Editing a nanobody against a bacterial nitroreductase domain-containing protein

The target was a bacterial nitroreductase domain-containing protein: MDIDDIIKSRRSIRAFLEKDVSPVIVKECLDAAIWAPSATNQQPWEFIIVGGNELKNISEIVTNNFPSRMQEGDSFPEIPEENQKRQEEIFTAVAEAAQKDGMDGAAVFQNSLCFFSAPAAVFFVSYSGCDTQCLLSIGAAVENFLLSAHSKGLGTCWLGIPLVCADDIANYLNLPKTKQLIAAVAVGYPDKSKEINNFKRPRTPAEELSKWIGFRKE

The starting nanobody, numbered sequentially along its chain, was: QLQLQESGPGLVKPSETLSLTCTVSGGSVDSFYFLWGWIRQPPGKGLEWIGHIFNRENTNYNPSLENRVTISVDTSKNQFSLKLSSVTAADTAVYYCARRGIRILGRSSHLVRGQGTLVTVSS

This is the structural model for those sequences.
Amino acid sequence: MDIDDIIKSRRSIRAFLEKDVSPVIVKECLDAAIWAPSATNQQPWEFIIVGGNELKNISEIVTNNFPSRMQEGDSFPEIPEENQKRQEEIFTAVAEAAQKDGMDGAAVFQNSLCFFSAPAAVFFVSYSGCDTQCLLSIGAAVENFLLSAHSKGLGTCWLGIPLVCADDIANYLNLPKTKQLIAAVAVGYPDKSKEINNFKRPRTPAEELSKWIGFRKE
Amino acid sequence: QLQLQESGPGLVKPSETLSLTCTVSGGSVDSFYFLWGWIRQPPGKGLEWIGHIFNRENTNYNPSLENRVTISVDTSKNQFSLKLSSVTAADTAVYYCARRGIRILGRSSHLVRGQGTLVTVSS
Repeated sequence: MDIDDIIKSRRSIRAFLEKDVSPVIVKECLDAAIWAPSATNQQPWEFIIVGGNELKNISEIVTNNFPSRMQEGDSFPEIPEENQKRQEEIFTAVAEAAQKDGMDGAAVFQNSLCFFSAPAAVFFVSYSGCDTQCLLSIGAAVENFLLSAHSKGLGTCWLGIPLVCADDIANYLNLPKTKQLIAAVAVGYPDKSKEINNFKRPRTPAEELSKWIGFRKE
Repeated sequence: QLQLQESGPGLVKPSETLSLTCTVSGGSVDSFYFLWGWIRQPPGKGLEWIGHIFNRENTNYNPSLENRVTISVDTSKNQFSLKLSSVTAADTAVYYCARRGIRILGRSSHLVRGQGTLVTVSS
């Protein structure tokens, strides 16, 4: 499969087969992840791979603590109208796909708290005080992991919602105070029969997001 | 296009209950990725969050107000509401309804808000 085909066909997978994922194939994806560029080559990423009953325990912790971890801040930044429209488009598409699978949106959300029942999750960890350059570097490593997994027939989902409980997860994993969770990725074999895995993702064309300076028209 | 519109009385007597409704158009209050909430700005002061409701039932209120605040959702009308009991002159403010993303890893989420409505607490 061409690299562009892999990039363009990667999807967030929200329904997984019960089939276990081998540590060998996950390690191969981690071997790809470390080839991400990083600011000053600092390689600020560490990986904690969790499966089986340990992931079930984390899922229970997230589900039980999530309501009490939602907090408001004193900052009120507003989202630009263009970005609001893109949010509404994806949430509408997700809701429609869920309905075709016999689920409502509440079920999709609740399933995200338990990593969509994936057999494994990878937690990306960095040092405390990880700044913007460090976060960008880790994002590149995560994307490499996702693409490598997809090329090997695995499905992934880069999850934000469980990290509302990031401190609870870190405590469970005995993560030292010098480290922090940055990203969480569910990993498993996709259930290809589910519309939630197959719906067309909206994408604003690159042309609409681009400004070309210093080029001549042909 | 998502729009939020506040409605309710602009004048409330002390000790009574302030009651506001937010009508949502161009989107659904039954979305599971957003917090639906209220913020206010007293005269000459900054914005203060009041509280939010998530997934129709999970509420979080500003601790300074929590004994007096109720936020609820009516999915059939695509609305959510604020009730603030036992008001005093200190509750005079411009009240805004808002949709906000879930805060993850301590980072502020961005919001969409209404135009605001002035509520005056006076005899």

All structures and outcomes came from comparing computed predictions, and none was measured.

Round 1 tried Asn60Asp + Leu105Ile on the binder. Asn60, in CDR2, hydrogen-bonded to the backbone of target Met70, and Leu105, in CDR3, rested against target Leu163 and Ile182. The prediction was that the pair greatly weakened binding, so the starting design remained the incumbent. The variant could not be placed reliably on the target, leaving no contacts to show which edit did the harm.

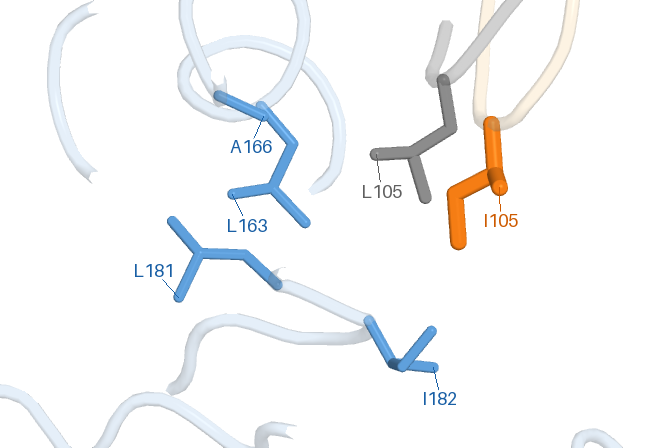
Binder edit Leu105Ile is shown with the old side chain gray, the new one orange, and target residues, including Leu163 and Ile182, blue. Here and below, any dashes link polar atoms that lie close in one sampled model; the description keeps to bonds found in a majority of the models.

Round 2 tried Ser108Lys + Leu111Ile in CDR3. Ser108 touched target Pro77, while Leu111 lay against target Phe76 and Glu78 and formed backbone-to-backbone hydrogen bonds with Pro77 and Ile79. Predicted affinity fell far below the incumbent's, and both edits were dropped. No dependable bound structure emerged. A long, charged lysine or a beta-branched isoleucine may have fitted poorly beside this target loop.

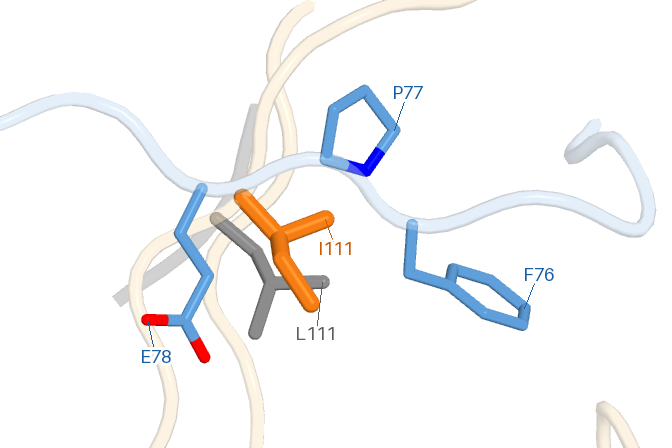
Binder edit Leu111Ile is shown beside target Phe76, Pro77 and Glu78.

Round 3 tried Phe32Trp in CDR1, where the phenylalanine contacted target Gly105, Ala106 and Phe109. Versus the incumbent, the variant was predicted to bind better, and it took over. Tryptophan touched the same residues, so its larger ring probably covered this nonpolar helical surface more fully.

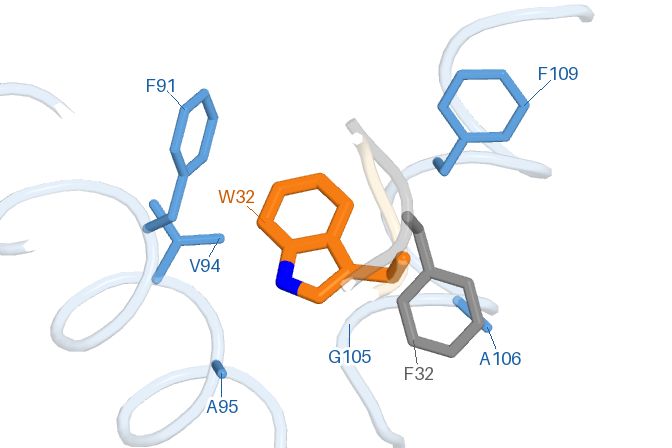
Binder edit Phe32Trp is shown among target Phe91, Gly105, Ala106 and Phe109.

Round 4 tried Ser108Thr, at a serine that now sat against target Ser75. The expectation from modelling was that binding stayed about the same, and the incumbent stood. Threonine reached target Pro77 as well as Ser75, but one added methyl group apparently counted for little.

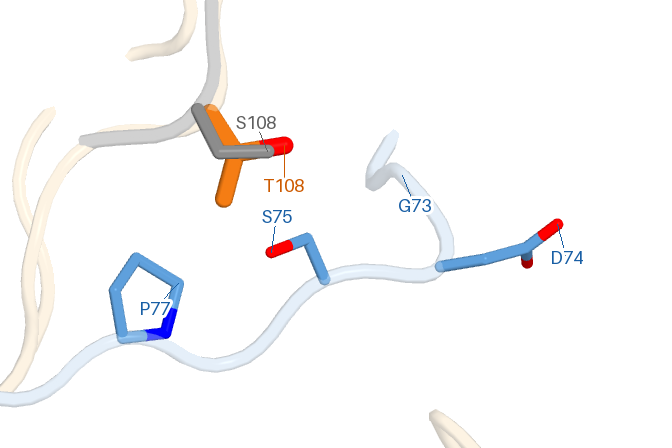
Binder edit Ser108Thr is shown near target Ser75 and Pro77.

Round 5 tried Arg100Gln + Ser108Pro in CDR3. Arg100 formed a salt bridge with target Glu72 and a hydrogen bond to the backbone of target Ser75, which binder Ser108 also touched. Computed affinity rose relative to the incumbent, and both edits were carried forward. Gln100 and binder Ser109 hydrogen-bonded to Glu72, and Pro108 nestled against target Ser75 and Pro77, although binder Ile102 and His110 lost some packing. Proline may have stiffened the loop while neutral donors satisfied the glutamate, but neither edit could be credited alone.

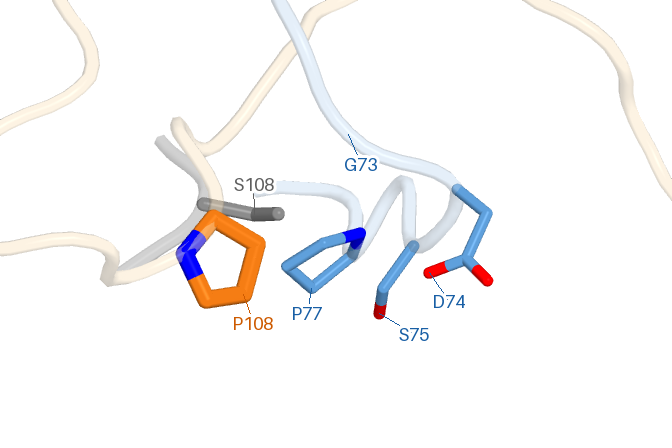
Binder edit Ser108Pro is shown near target Ser75 and Pro77.

Round 6 tried Leu111Val, shortening the side chain that met target Phe76 and Glu78. Versus the incumbent, it was predicted to bind about equally well and was not kept. Valine preserved both contacts and the backbone hydrogen bonds, which suggested that leucine's extra length was dispensable.

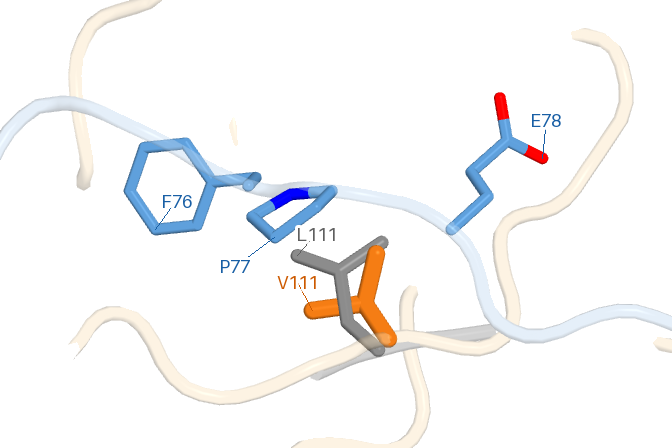
Binder edit Leu111Val is shown beside target Phe76, Pro77 and Glu78.

Round 7 tried Arg99Thr in CDR3. The arginine hydrogen-bonded to target Gln87 and formed a salt bridge with Glu88. The prediction was that this edit weakened binding severely, and it was discarded. No trustworthy placement was found. Short, neutral threonine could not form that salt bridge, so the edit probably removed an anchor to the target helix.

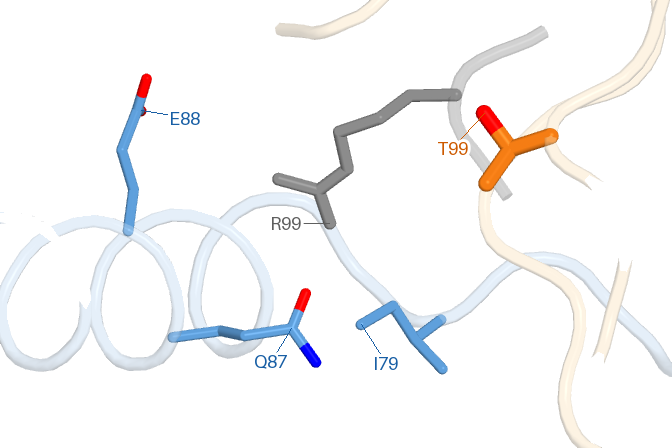
Binder edit Arg99Thr is shown with target Ile79, Gln87 and Glu88.

Round 8 tried Arg107Thr + Val112Ile in CDR3. Arg107 only grazed target Leu135, and Val112 leaned on target Gln84. Modelled affinity decreased relative to the incumbent, which stayed. Thr107 had no lasting target contact, Ile112 still met Gln84, and binder Ile102 and His110 regained some packing. These contacts did not readily explain the decline.

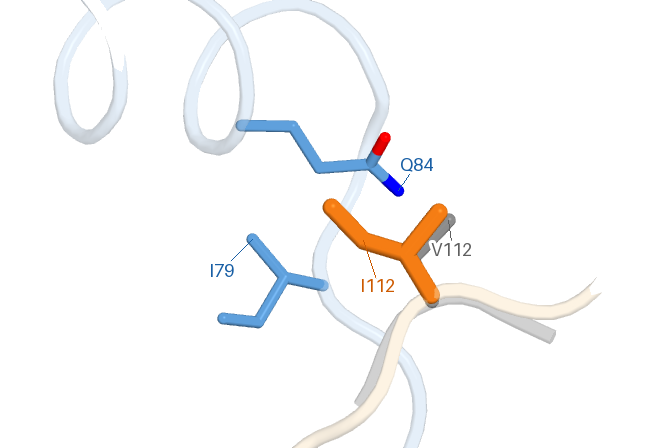
Binder edit Val112Ile is shown with target Ile79 and Gln84.

Round 9 tried Ser31Leu + His110Gly. Ser31, in CDR1, had no consistent partner on the target, and His110, in CDR3, touched target Pro77. Versus the incumbent, the pair was predicted to bind better and was adopted. Leu31 lay against target Glu88 and Phe91, while Gly110 merely brushed target Pro77 and Ile79. Binder Phe54 gained contact with target Phe66, and binder Asn60 bonded to the backbone of target Pro67, although Ser109 lost its bond to Glu72 and Leu111 its contact with Glu78. Leucine may have helped by covering an aromatic ring, or glycine by letting CDR3 settle differently.

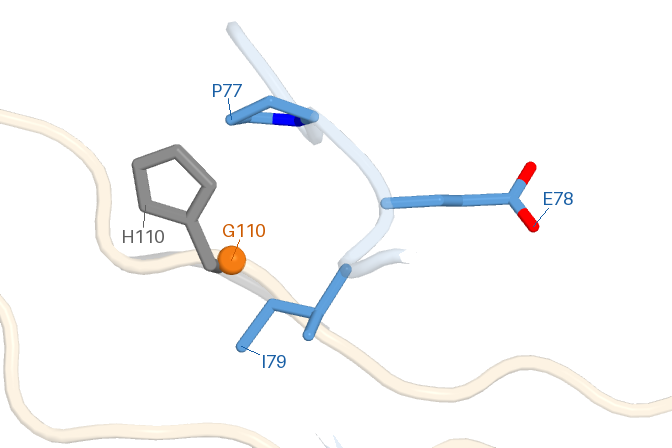
Binder edit His110Gly is shown beside target Pro77, Glu78 and Ile79.

Round 10 tried Leu111Val on the new incumbent, whose leucine retained target Phe76 and the backbone pairing. Binding was expected to be essentially unchanged, and leucine stayed. Valine held those interactions and recovered target Glu78, a contact that seemed to matter little.

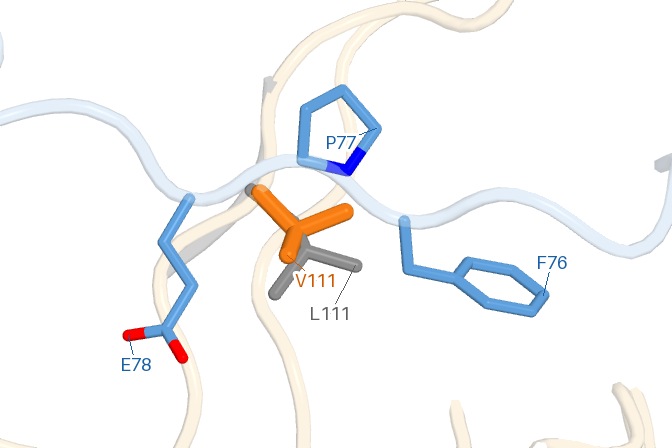
Binder edit Leu111Val is shown with target Phe76, Pro77 and Glu78.

Round 11 tried Leu35Val + Leu105Tyr. Leu35, in CDR1, pressed on target Met70, and Leu105 on target Leu163 and Ile182. Predicted affinity dropped sharply relative to the incumbent, and the pair was rejected. Val35 scarcely reached Met70. Tyr105 traded Leu163 for target Ala166 and hydrogen-bonded to the backbones of target Leu181 and Ile182. The new bonds perhaps failed to repay the lost hydrophobic fit, since polar groups must shed water to pair, but either edit could have been responsible.

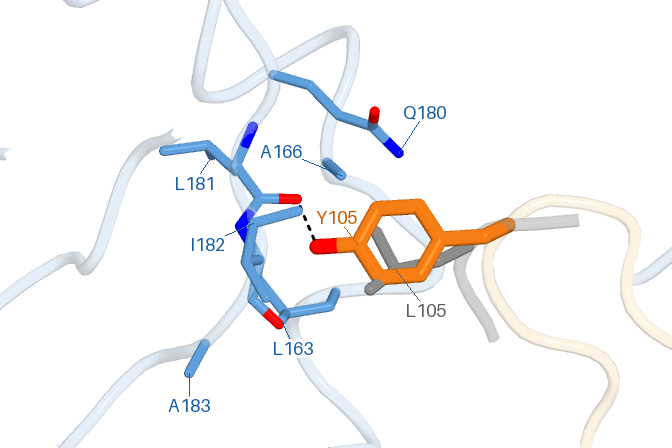
Binder edit Leu105Tyr is shown among target Leu163, Ala166, Leu181 and Ile182.

Round 12 tried Leu111Met, again replacing the leucine on target Phe76. Versus the incumbent, it was computed to bind about as well and was set aside. Like valine, methionine touched target Phe76 and Glu78 and kept the backbone bonds. The position probably depended more on its main chain than on the exact hydrophobic side chain.

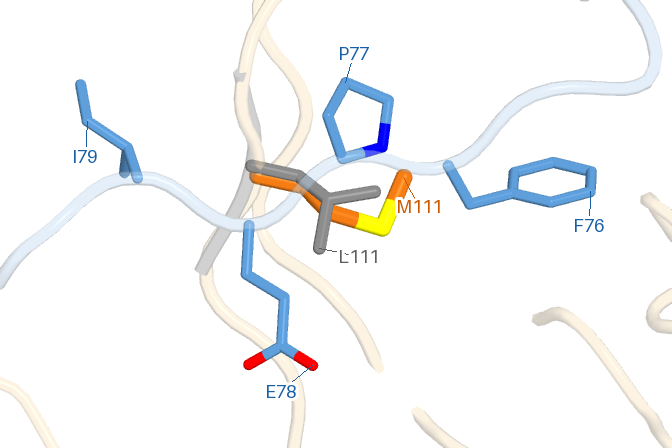
Binder edit Leu111Met is shown beside target Phe76, Pro77, Glu78 and Ile79.

Round 13 tried Trp32Phe + Gln100Arg, restoring two starting residues. By then Trp32 contacted target Phe91, Val94, Gly105, Val108 and Phe109 and hydrogen-bonded to the Phe91 backbone, while Gln100 only skimmed target Glu72. The prediction was that the pair weakened binding greatly, and the incumbent held. Arg100 regained its salt bridge and its bond to target Ser75, but Phe32 touched only Gly105. Together with round 3, this pointed to the missing tryptophan as a likely cause, though arginine's share was not isolated.

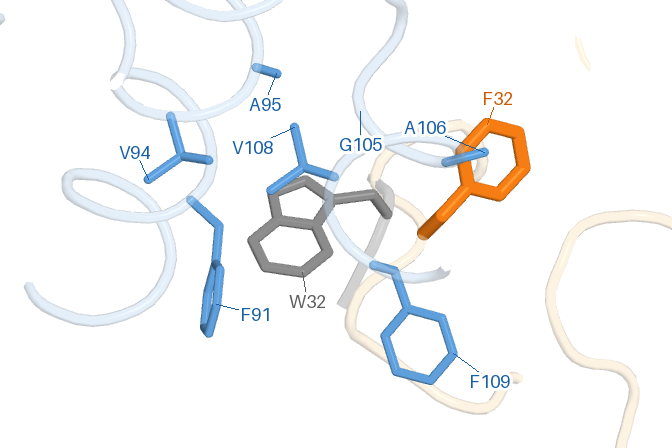
Binder edit Trp32Phe is shown among target Phe91, Val94, Gly105, Val108 and Phe109.

Round 14 tried Phe34Ser in CDR1, where the ring lay against target Gln87 and Phe91. Modelled affinity fell steeply relative to the incumbent, and phenylalanine stayed. Ser34 hardly reached Phe91, and binder Trp32 also lost its packing on that residue. The binder's aromatic rings therefore seemed to work as a cluster that a small polar residue could not support.

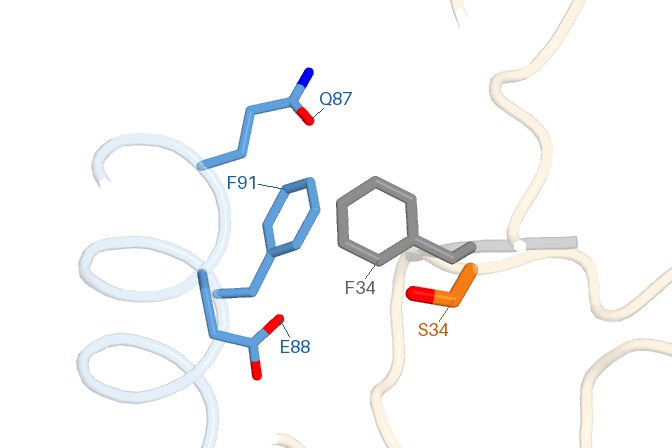
Binder edit Phe34Ser is shown with target Gln87, Glu88 and Phe91.

The best design overall came from round 9 and carried Ser31Leu + Phe32Trp + Arg100Gln + Ser108Pro + His110Gly. It was predicted to bind far better than the start, with a confidently modelled interface. Its sequence was: QLQLQESGPGLVKPSETLSLTCTVSGGSVDLWYFLWGWIRQPPGKGLEWIGHIFNRENTNYNPSLENRVTISVDTSKNQFSLKLSSVTAADTAVYYCARQGIRILGRPSGLVRGQGTLVTVSS

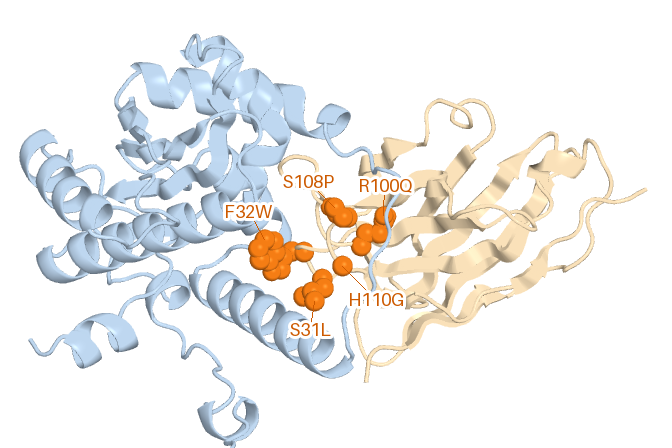
The whole final complex is shown with the target pale blue, the binder pale orange, and side chains differing from the start as orange spheres.

The predictions favored a binder that covered the target's helical surface around Phe91 and Phe109 with large hydrophobic side chains: tryptophan at 32, phenylalanine at 34 and possibly leucine at 31, which was tested only with glycine at 110. They also favored arginine at 99, facing target Gln87 and Glu88. Along the target loop from Glu72 to Ile79, they preferred glutamine at 100 together with proline at 108, and accepted leucine, valine or methionine at 111 with its backbone pairing intact. On the weaker evidence of paired edits, they favored keeping leucine at 35 against target Met70 and at 105 against target Leu163 and Ile182. The clearest things to avoid were shrinking the aromatic side chains at binder positions 32 and 34 and giving up the long, positively charged one at 99.